# Designing an antibody Fv against a bacterial transcriptional regulator

How can an antibody hold a surface that offers few large side chains to grasp? The target here was a bacterial protein annotated as a predicted transcriptional regulator, possibly a single domain of it. At the centre of the site, one helix ended in a pair of alanines and turned through a glycine into a short loop. Such a turn presents small nonpolar patches and exposed backbone, and this one was flanked by acidic and basic side chains.

Target sequence: MEELLNSFGQTIKEARIAAGMTQDALAEQVGVTPRYIMAIENENKHPRMPVLLKIIRALKISADTIFYPEIQHSDREKEQLMHMIQLCGKKEIKIAAATIKALLDAR

Starting heavy and light variable domains: VH: QVQLVQSGAEVKKPGASVKVSCKAFGYTFTSNVIHWVRQAPGQGLEWVGWINPKNGRSRYAQKFQGRVTMTRDTSISTAYMELSRLRSDDTAVYYCARLNYYGNALWFDYWGQGTMVTVSS VL: DIQMTQSPSSVSASVGDRVTIACQASQSISSAVNWYQQRPGKAPQLLIYKASTLQSGVPSRFSGSGSGTDFTLTINSLQPEDFATYYCQQAWRTPWTFGGGTKLEIK

Predicted complex (target, then binder):
């Protein structure tokens, strides 16, 4: 927990750079000053929830980027599979899990 | 010496797919976002999207949503761009480019040599 | 999306001439403009970032200026290797957009 809070600014900075936005552009879109974005990124200041929501939406990132940064996003096929799994009921999940386990065991 | 080396030219029919590779040399592949930019013959530059090799996340220009997939394989330092349901107006040279930054500035410091994709019936 | 309007579309000049290329953004983008040179059959190469900062190894005859919406690239004392196509690019936010290009030809 404390490690995630201490790395929060770097996580936002990396997401902004990946999104191809300047700090000024992000500040304009979120409705804060560029100084406020710099404080978040470089001084690890934690924004209030309404500002955080605006940042997540402006950067078009999943909240997992902030709360679960250890989750890696794989290729598109894996992302599509994860989405299909979210649509499955309990019976379908059991079948899918058994199929994947059989494939891994056959390796 | 940083270098991005792309796969060779491809000729495709309309409706097919193409997958272009971009292999990185001379730096830590996961340290920089890779962008894809295309250039139709005699035309200017058009941004396609980006992939972050560190975590596999990507974002595409609206025009390509649903037709482009960007992936990477960190074990061989290679980024990929796959464009499906090809049309004749997808004929272009496709470049990969490394995003660099310093302070508040962002730019492409190294580009691949380009991959010509020709779509003809 | 931010549109970049570049002029002229072509210019004919002699070695030793001074050439100025203009680029206008459809909104204020501070100094978030990059300039690229593209020789025939080659990938673009960075000349200038952040409106006025020369990339390492770029000759001092190249200079950039501007802020807000209006930007210029100036080439003093043209050399034979400078005959190429030049592109401005906004780096304010994605989708990143380029000017239409300026082809610099030998007179």
């Amino acid at each position: 927990m404390e490690e995630l809070l201490n790395s929060f600014g770097q996580t936002i900075k990396e997401a902004r750079i990946a999104a191809g936005m300047t700090q000024d552009a992000l500040a304009e879109q979120v409705g804060v000053t560029p100084r406020y974005i710099m404080a978040i990124e470089n001084e690890n200041k934690h924004p209030r929830m309404p500002v955080l929501l605006k940042i997540i939406r402006a950067l078009k990132i999943s909240a997992d980027t902030i709360f679960y940064p250890e989750i890696q996003h794989s290729d598109r096929e894996k992302e599509q599979l994860m989405h299909m799994i979210q649509l499955c009921g309990k019976k379908e999940i059991k079948i899918a899990a058994a199929t994947i386990k059989a494939l891994l065991d056959a390796r | 010496q940083v270098q991005l080396v792309q796969s060779g030219a491809e000729v495709k029919k309309p409706g097919a797919s193409v997958k272009v590779s971009c292999k990185a040399f001379g730096y830590t592949f996961t340290s920089n976002v890779i962008h894809w930019v295309r250039q139709a013959p005699g035309q200017g530059l058009e941004w396609v999207g980006w992939i972050n090799p560190k975590n596999g996340r990507s974002r595409y220009a609206q025009k390509f949503q649903g037709r482009v997939t960007m992936t990477r394989d960190t074990s061989i330092s290679t980024a990929y761009m796959e464009l499906s349901r090809l049309r004749s107006d997808d004929t272009a040279v496709y470049y990969c480019a490394r995003l660099n930054y310093y302070g508040n500035a962002l730019w492409f410091d190294y580009w691949g040599q380009g991959t010509m994709v020709t779509v003809s019936s | 999306d931010i549109q970049m309007t570049q002029s002229p579309s072509s210019v004919s000049a002699s070695v030793g001439d001074r050439v100025t290329i203009a680029c206008q953004a459809s909104q204020s983008i501070s100094s978030a403009v990059n300039w690229y040179q593209q020789r025939p059959g080659k990938a673009p190469q960075l000349l200038i970032y952040k409106a006025s900062t020369l990339q390492s190894g770029v000759p001092s005859r190249f200079s950039g200026s501007g802020s807000g919406t209006d930007f210029t690239l100036t080439i003093n004392s043209l050399q034979p290797e400078d005959f190429a196509t030049y592109y401005c690019q906004q780096a304010w936010r994605t989708p990143w957009t380029f000017g239409g290009g300026t082809k610099l030809e030998i007179k």

Residues are numbered sequentially along each chain, without an antibody numbering scheme, and binder residues are labelled heavy or light. All structures and outcomes below were computed, and none was checked by experiment. Each variant was made from the running best and compared with it.

## Heavy G56->L + heavy L106->F

Heavy G56, in CDR-H2, had no lasting contact with the target, while heavy L106, in CDR-H3, lay against target G20 and M21. With both replaced, the predicted grip on the target was no tighter or looser than before.

The phenylalanine spread farther, reaching target I17 and T22, and the new leucine found no steady partner. Light W92 gained a hydrogen bond to target T22, but light W96 lost its bond to the backbone of target G20. These changes may have cancelled, and neither replacement was kept.

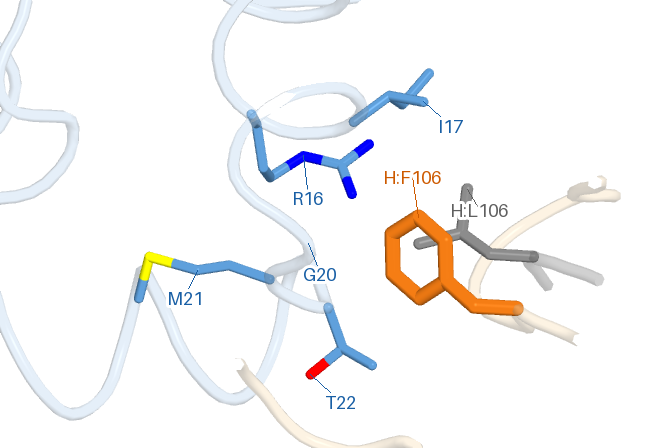
Heavy L106->F beside target I17, G20, M21 and T22, with the old side chain in gray, the new one in orange and target residues in blue. Here and below, any dashes link polar atoms that lie close in one sampled model; the text goes by what most predictions agree on, which may be fewer bonds.

## Light W92->S

Light W92, in CDR-L3, rested against target D24 and A25 and shared a backbone-to-backbone hydrogen bond with target T22. With serine there, the modelled interface was about as good as that of the running best.

The backbone bond survived, although the ring's packing disappeared. Light R93 shifted from target M21 to A25 and formed a salt bridge with target E28, while light T94 lost its backbone bond to target G20. Either the ring contributed little or the salt bridge compensated for it. Tryptophan stayed.

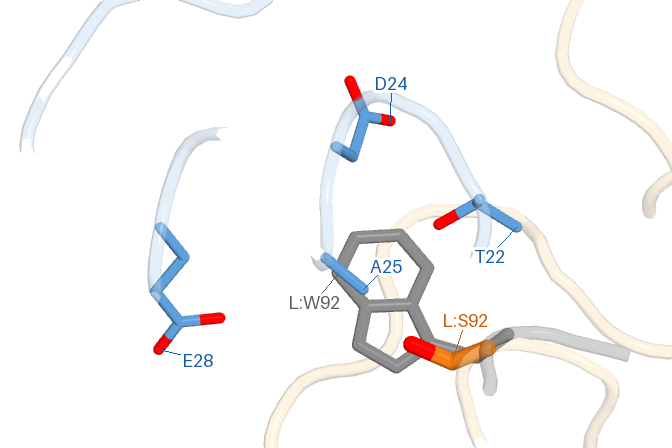
Light W92->S beside target T22, D24, A25 and E28.

## Light A91->S

Light A91 only grazed target T22. Serine at this position was predicted to yield a binder equivalent to the running best.

The serine brushed target G20 and T22 without forming a hydrogen bond to either. Apparently there was room for a hydroxyl but no target partner to reward it, and alanine was retained.

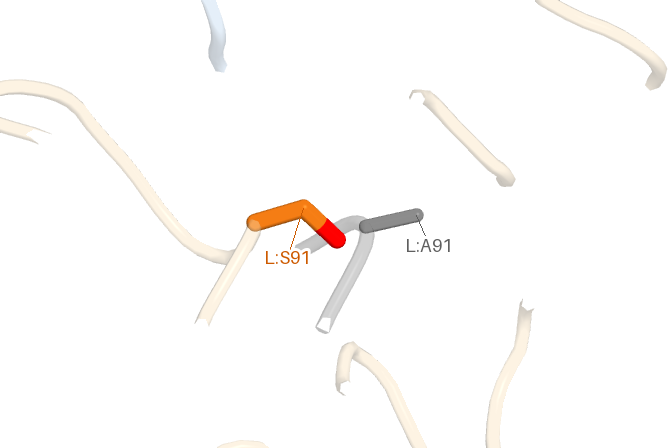
Light A91->S, with no target residue close enough to be drawn.

## Light R93->N

Light R93 lay against target M21. When it became asparagine, binding was predicted to be better, and this variant became the running best.

Asparagine preserved the contact with target M21. Elsewhere, heavy R57 met target T65, and light T94 lost its backbone bond to target G20. These contacts did not clearly explain the gain. Possibly a short, neutral side chain did the same job without the cost of restraining a long, charged one.

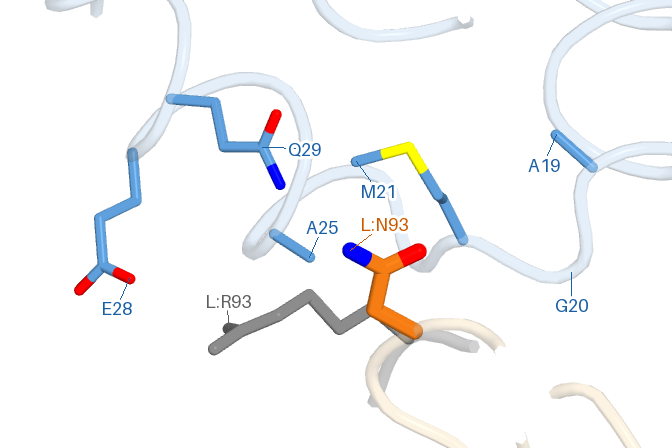
Light R93->N beside target G20, M21, A25 and E28.

## Heavy R59->Y + light A91->Q

Heavy R59, in CDR-H2, hydrogen-bonded to the backbone of target L59 and K60 and leaned against the latter. Light A91 had only glancing contact with target G20 and T22. All told, the variant was predicted to bind more weakly, and it was set aside.

Tyrosine still touched target K60 but made neither hydrogen bond, and glutamine added no firm contact. Light W92 lost its backbone bond to target T22, and heavy L106 and light N93 both left target M21. Heavy R57 gained a salt bridge with target D64, while heavy K19 approached the like charge of target R76. The lost backbone bonds plausibly mattered, though the damage could not be assigned to one replacement.

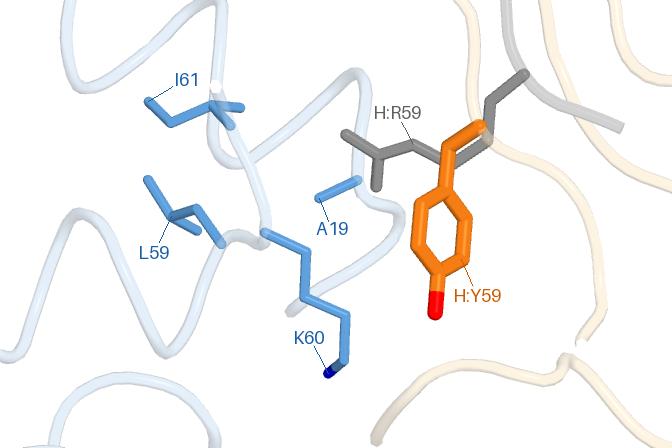
Heavy R59->Y beside target A19, L59, K60 and I61.

## Heavy N104->Y + light A91->K

In the running best, heavy N104 of CDR-H3 hydrogen-bonded to target D24 and the backbone of target Q23, while light A91 skimmed the target loop. This variant's predicted grip was far looser than before, and it was dropped.

No reliable placement on the target emerged, so new contacts could not be read. A bulky tyrosine may have been unable to reproduce the amide's hydrogen bonds, or lysine may have brought a charge into a confined space.

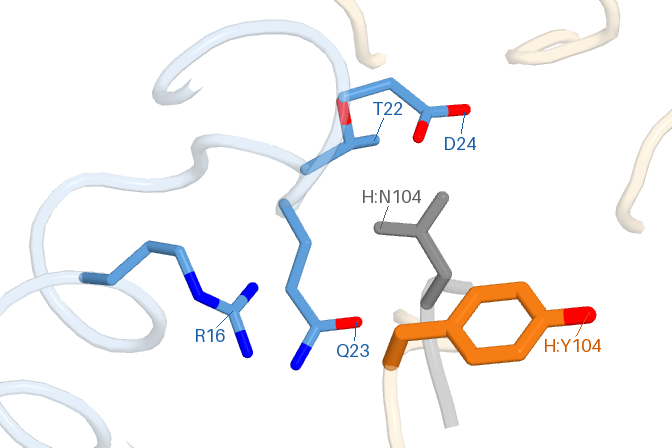
Heavy N104->Y, laid onto the earlier design's pose, beside target R16, T22, Q23 and D24.

## Heavy R59->V + light A91->N

This pair replaced the arginine bonded to the backbone of target L59 and K60, together with the alanine near target G20 and T22. The computed interface was far worse than that of the running best, and neither replacement was kept.

The binding arrangement was too uncertain to interpret. Valine's side chain cannot donate hydrogen bonds as arginine's does, which suggested one cause, but the asparagine could also have contributed.

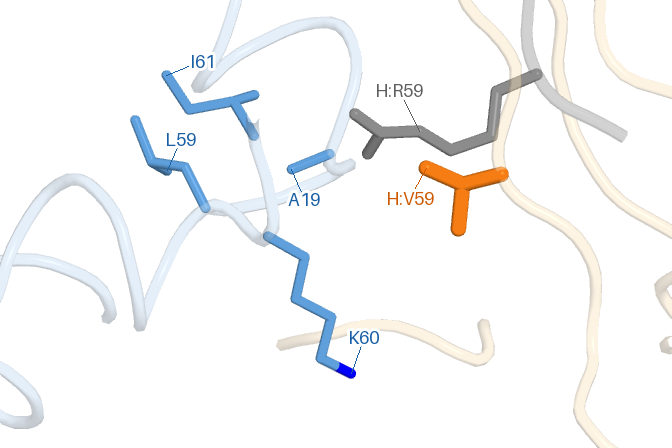
Heavy R59->V beside target A19, L59, K60 and I61.

## Light T94->Q

Light T94 hydrogen-bonded to the backbone of target A19 and sat against target G20. Glutamine here was expected to give a binder on a par with the running best.

It touched target A19 but gave up the hydrogen bond. Meanwhile, heavy K54 and heavy R57 gained hydrogen bonds to target Q72 and D64, respectively, perhaps offsetting the local loss. Threonine remained.

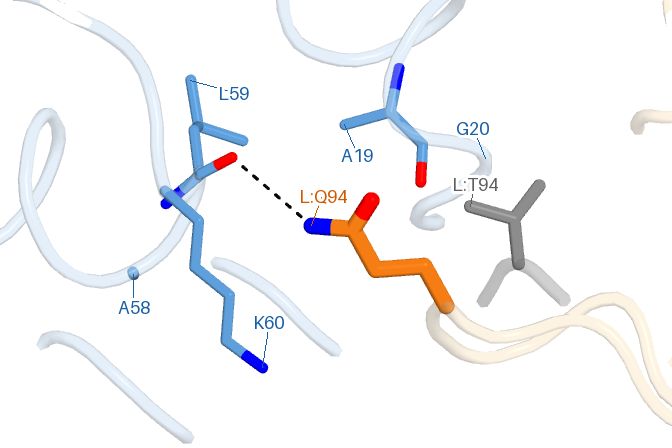
Light T94->Q beside target A19, G20, L59 and K60.

## Light W92->Y

The indole of light W92 covered target D24 and A25, and its backbone paired with that of target T22. With tyrosine in its place, binding was predicted to be comparable.

Tyrosine kept those contacts and added hydrogen bonds to target E28 and, through its backbone, T22. Light S30 also bonded to target D24, but heavy R57 lost touch with target T65 and H73. Exposed hydrogen bonds compete with water, so the additions may have been worth little. The replacement was not carried forward.

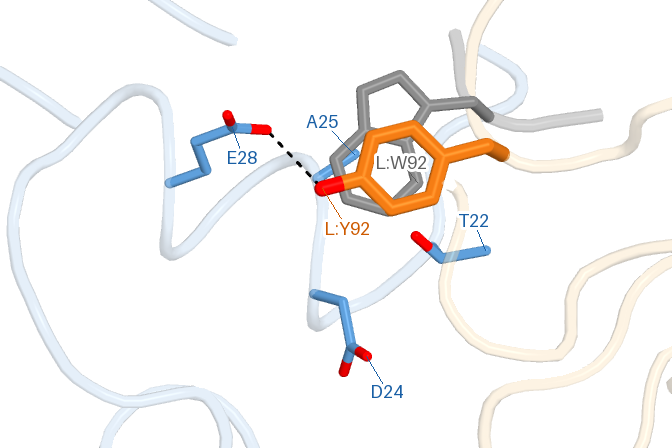
Light W92->Y beside target T22, D24, A25 and E28.

## Heavy R59->Y + heavy N104->R

Both original residues made hydrogen bonds, heavy R59 to target L59 and K60, and heavy N104 to target Q23 and D24. Overall, the variant was predicted to bind much more weakly, and it was discarded.

Modelling gave no trustworthy complex. Disturbing polar contacts on two sides of the site at once was a plausible cause, although the share of each remained unknown.

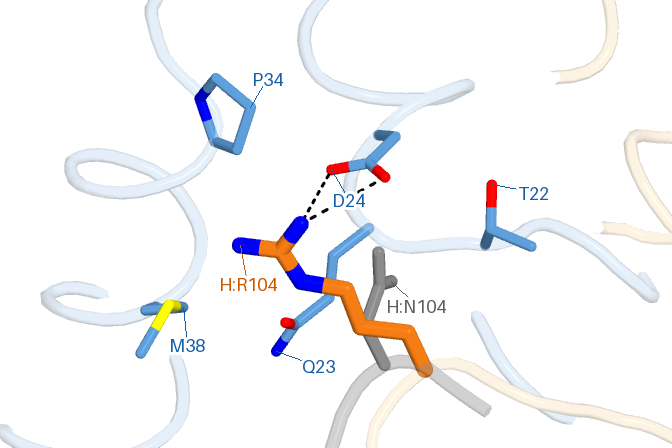
Heavy N104->R beside target T22, Q23, D24, P34 and M38.

## Light W92->F

Phenylalanine replaced the tryptophan that contacted target T22, D24 and A25. The modelled grip was neither tighter nor looser, and tryptophan again stayed.

The packing and backbone pairing persisted, and the surrounding changes largely repeated those seen with tyrosine. Since serine, tyrosine and phenylalanine were all tolerated, the backbone bond common to them probably mattered more than the side chain.

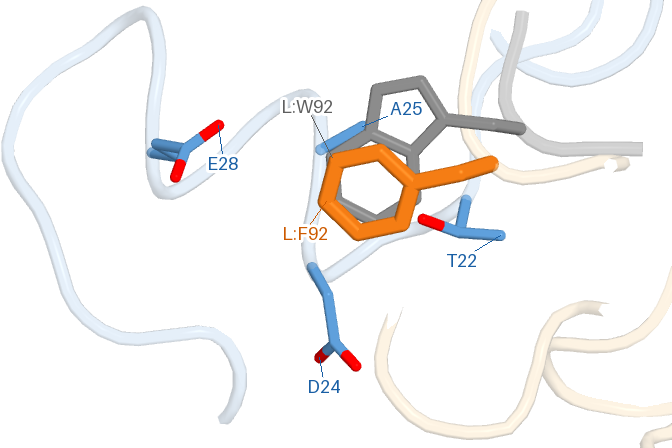
Light W92->F beside target T22, D24, A25 and E28.

## Heavy V33->I + heavy Y101->L

Heavy V33, in CDR-H1, touched target A18, and heavy Y101, in CDR-H3, lay against target I17. After both replacements, the predicted interface was much poorer than that of the running best, and the pair was rejected.

The variant had no dependable binding geometry. Both new side chains were hydrophobic, so shape may have been the difficulty: isoleucine could have crowded the helix, or leucine could have failed to fill the ring's place.

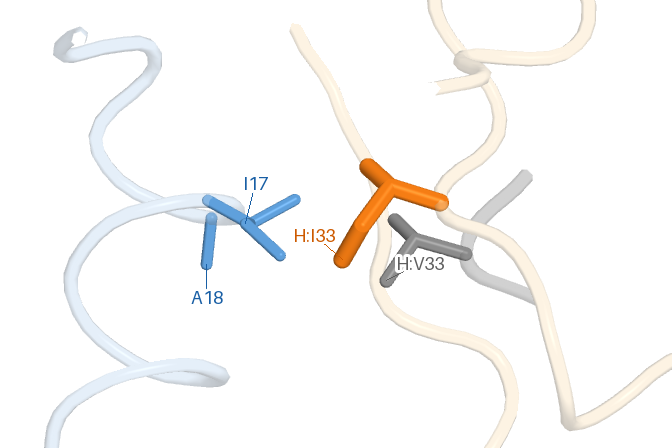
Heavy V33->I beside target I17 and A18.

## Light A32->D

Light A32, in CDR-L1, made only faint contact with target T22. Introducing aspartate yielded a binder computed to be equivalent to the running best.

Aspartate pressed against target T22 and hydrogen-bonded to it, and light S30 gained a bond to target D24. However, the new carboxylate also lay near target D24, and repulsion may have consumed the benefit. Alanine was kept.

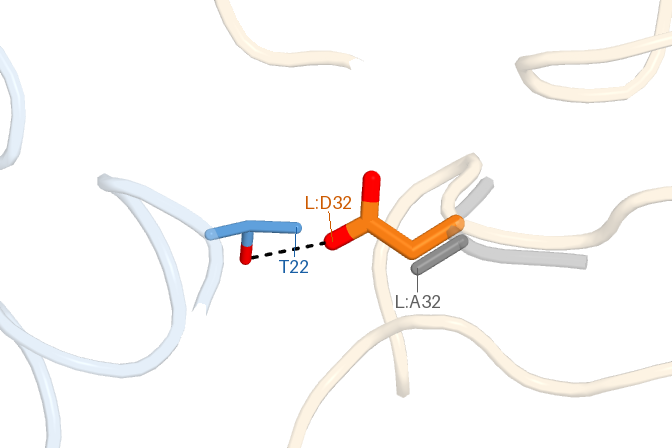
Light A32->D beside target T22.

## Heavy Y101->M + heavy N104->S

Heavy Y101 covered target I17, while heavy N104 bonded to target Q23 and D24. With these two replacements, binding was expected to be far poorer, so the running best stood.

No contacts could be assigned with confidence. Flexible methionine may have been a poor substitute for a flat ring, and serine may have been too short to reach the asparagine's partners.

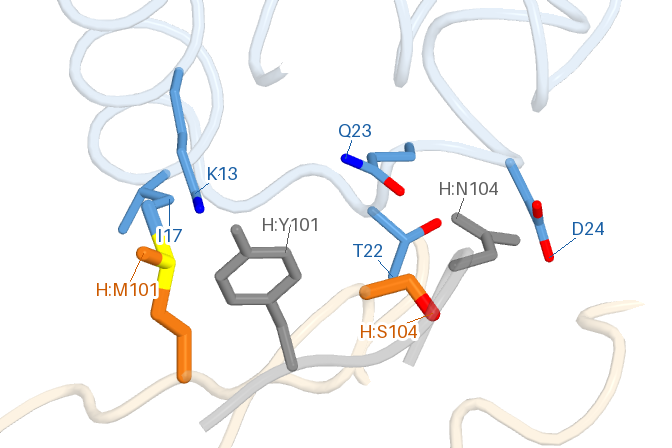
Heavy Y101->M + heavy N104->S beside target K13, I17, T22, Q23 and D24.

## Heavy G56->D + light W96->Y

In the running best, heavy G56 just brushed target H73. Light W96, in CDR-L3, lay against target G20 and hydrogen-bonded to its backbone. All told, the variant was predicted to bind far more strongly, and it became the running best.

Aspartate settled against target R76 in a salt bridge, tyrosine preserved both interactions with target G20, and heavy R57 withdrew from target T65 and H73. The salt bridge was the most evident explanation, consistent with the lack of gain in the earlier variant carrying leucine at heavy position 56. Neither replacement was tried alone, however, so the smaller ring may also have helped.

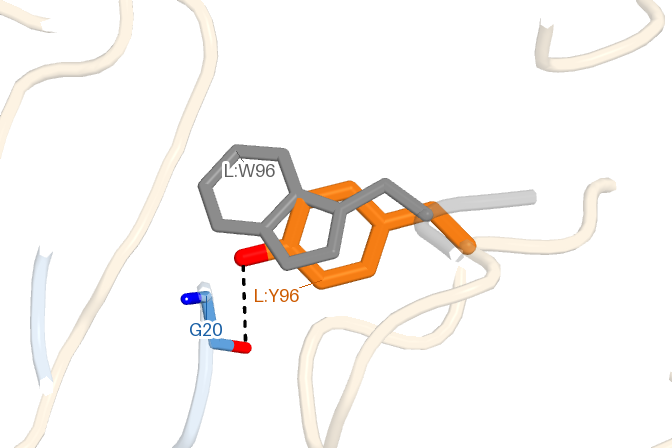
Light W96->Y beside target G20.

## Heavy G56->D + light R93->N + light W96->Y

The best design overall carried these three replacements and was predicted to bind far better than the starting Fv. Its interface was modelled with moderate confidence.

Final sequences: VH: QVQLVQSGAEVKKPGASVKVSCKAFGYTFTSNVIHWVRQAPGQGLEWVGWINPKNDRSRYAQKFQGRVTMTRDTSISTAYMELSRLRSDDTAVYYCARLNYYGNALWFDYWGQGTMVTVSS VL: DIQMTQSPSSVSASVGDRVTIACQASQSISSAVNWYQQRPGKAPQLLIYKASTLQSGVPSRFSGSGSGTDFTLTINSLQPEDFATYYCQQAWNTPYTFGGGTKLEIK

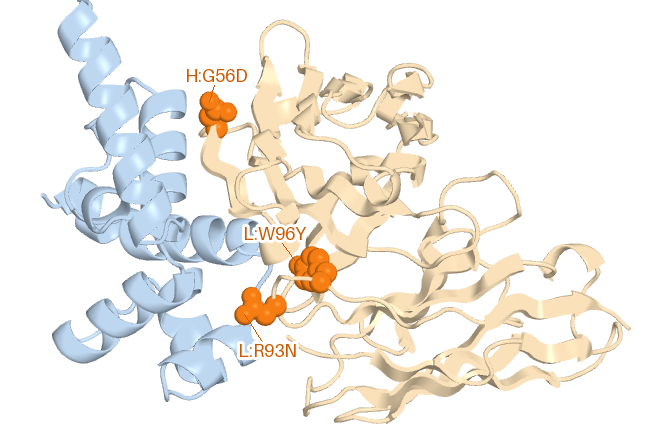
The whole final complex, with the target in pale blue, the binder in pale orange, and heavy G56->D, light R93->N and light W96->Y as orange spheres.

## What this target wants from a binder

The predictions favored hydrogen bonds to the target's exposed backbone. Around the turn, heavy W50 bonded to target A18, light T94 to target A19, light Y96 to target G20, and the backbone of light W92 to target T22. On either side, a long donor, heavy R59, reached target L59 and K60, and a compact amide, heavy N104, engaged target Q23 and D24. Heavy V33, Y101 and L106 supplied nonpolar cover for target A18, I17 and M21.

The favored replacements were a neutral amide at light position 93 and, as a pair, an acid at heavy position 56 facing target R76 with a tyrosine at light position 96. Light positions 32, 92 and 94 tolerated the replacements tried, but extra contacts there brought no predicted gain.

The predictions argued against the paired replacements that disturbed heavy V33, R59, Y101 or N104, or put anything larger than serine at light position 91. None of those changes was isolated, so the cautious course is to keep these residues, leave light position 91 small, and seek complementary charges at the rim of the site.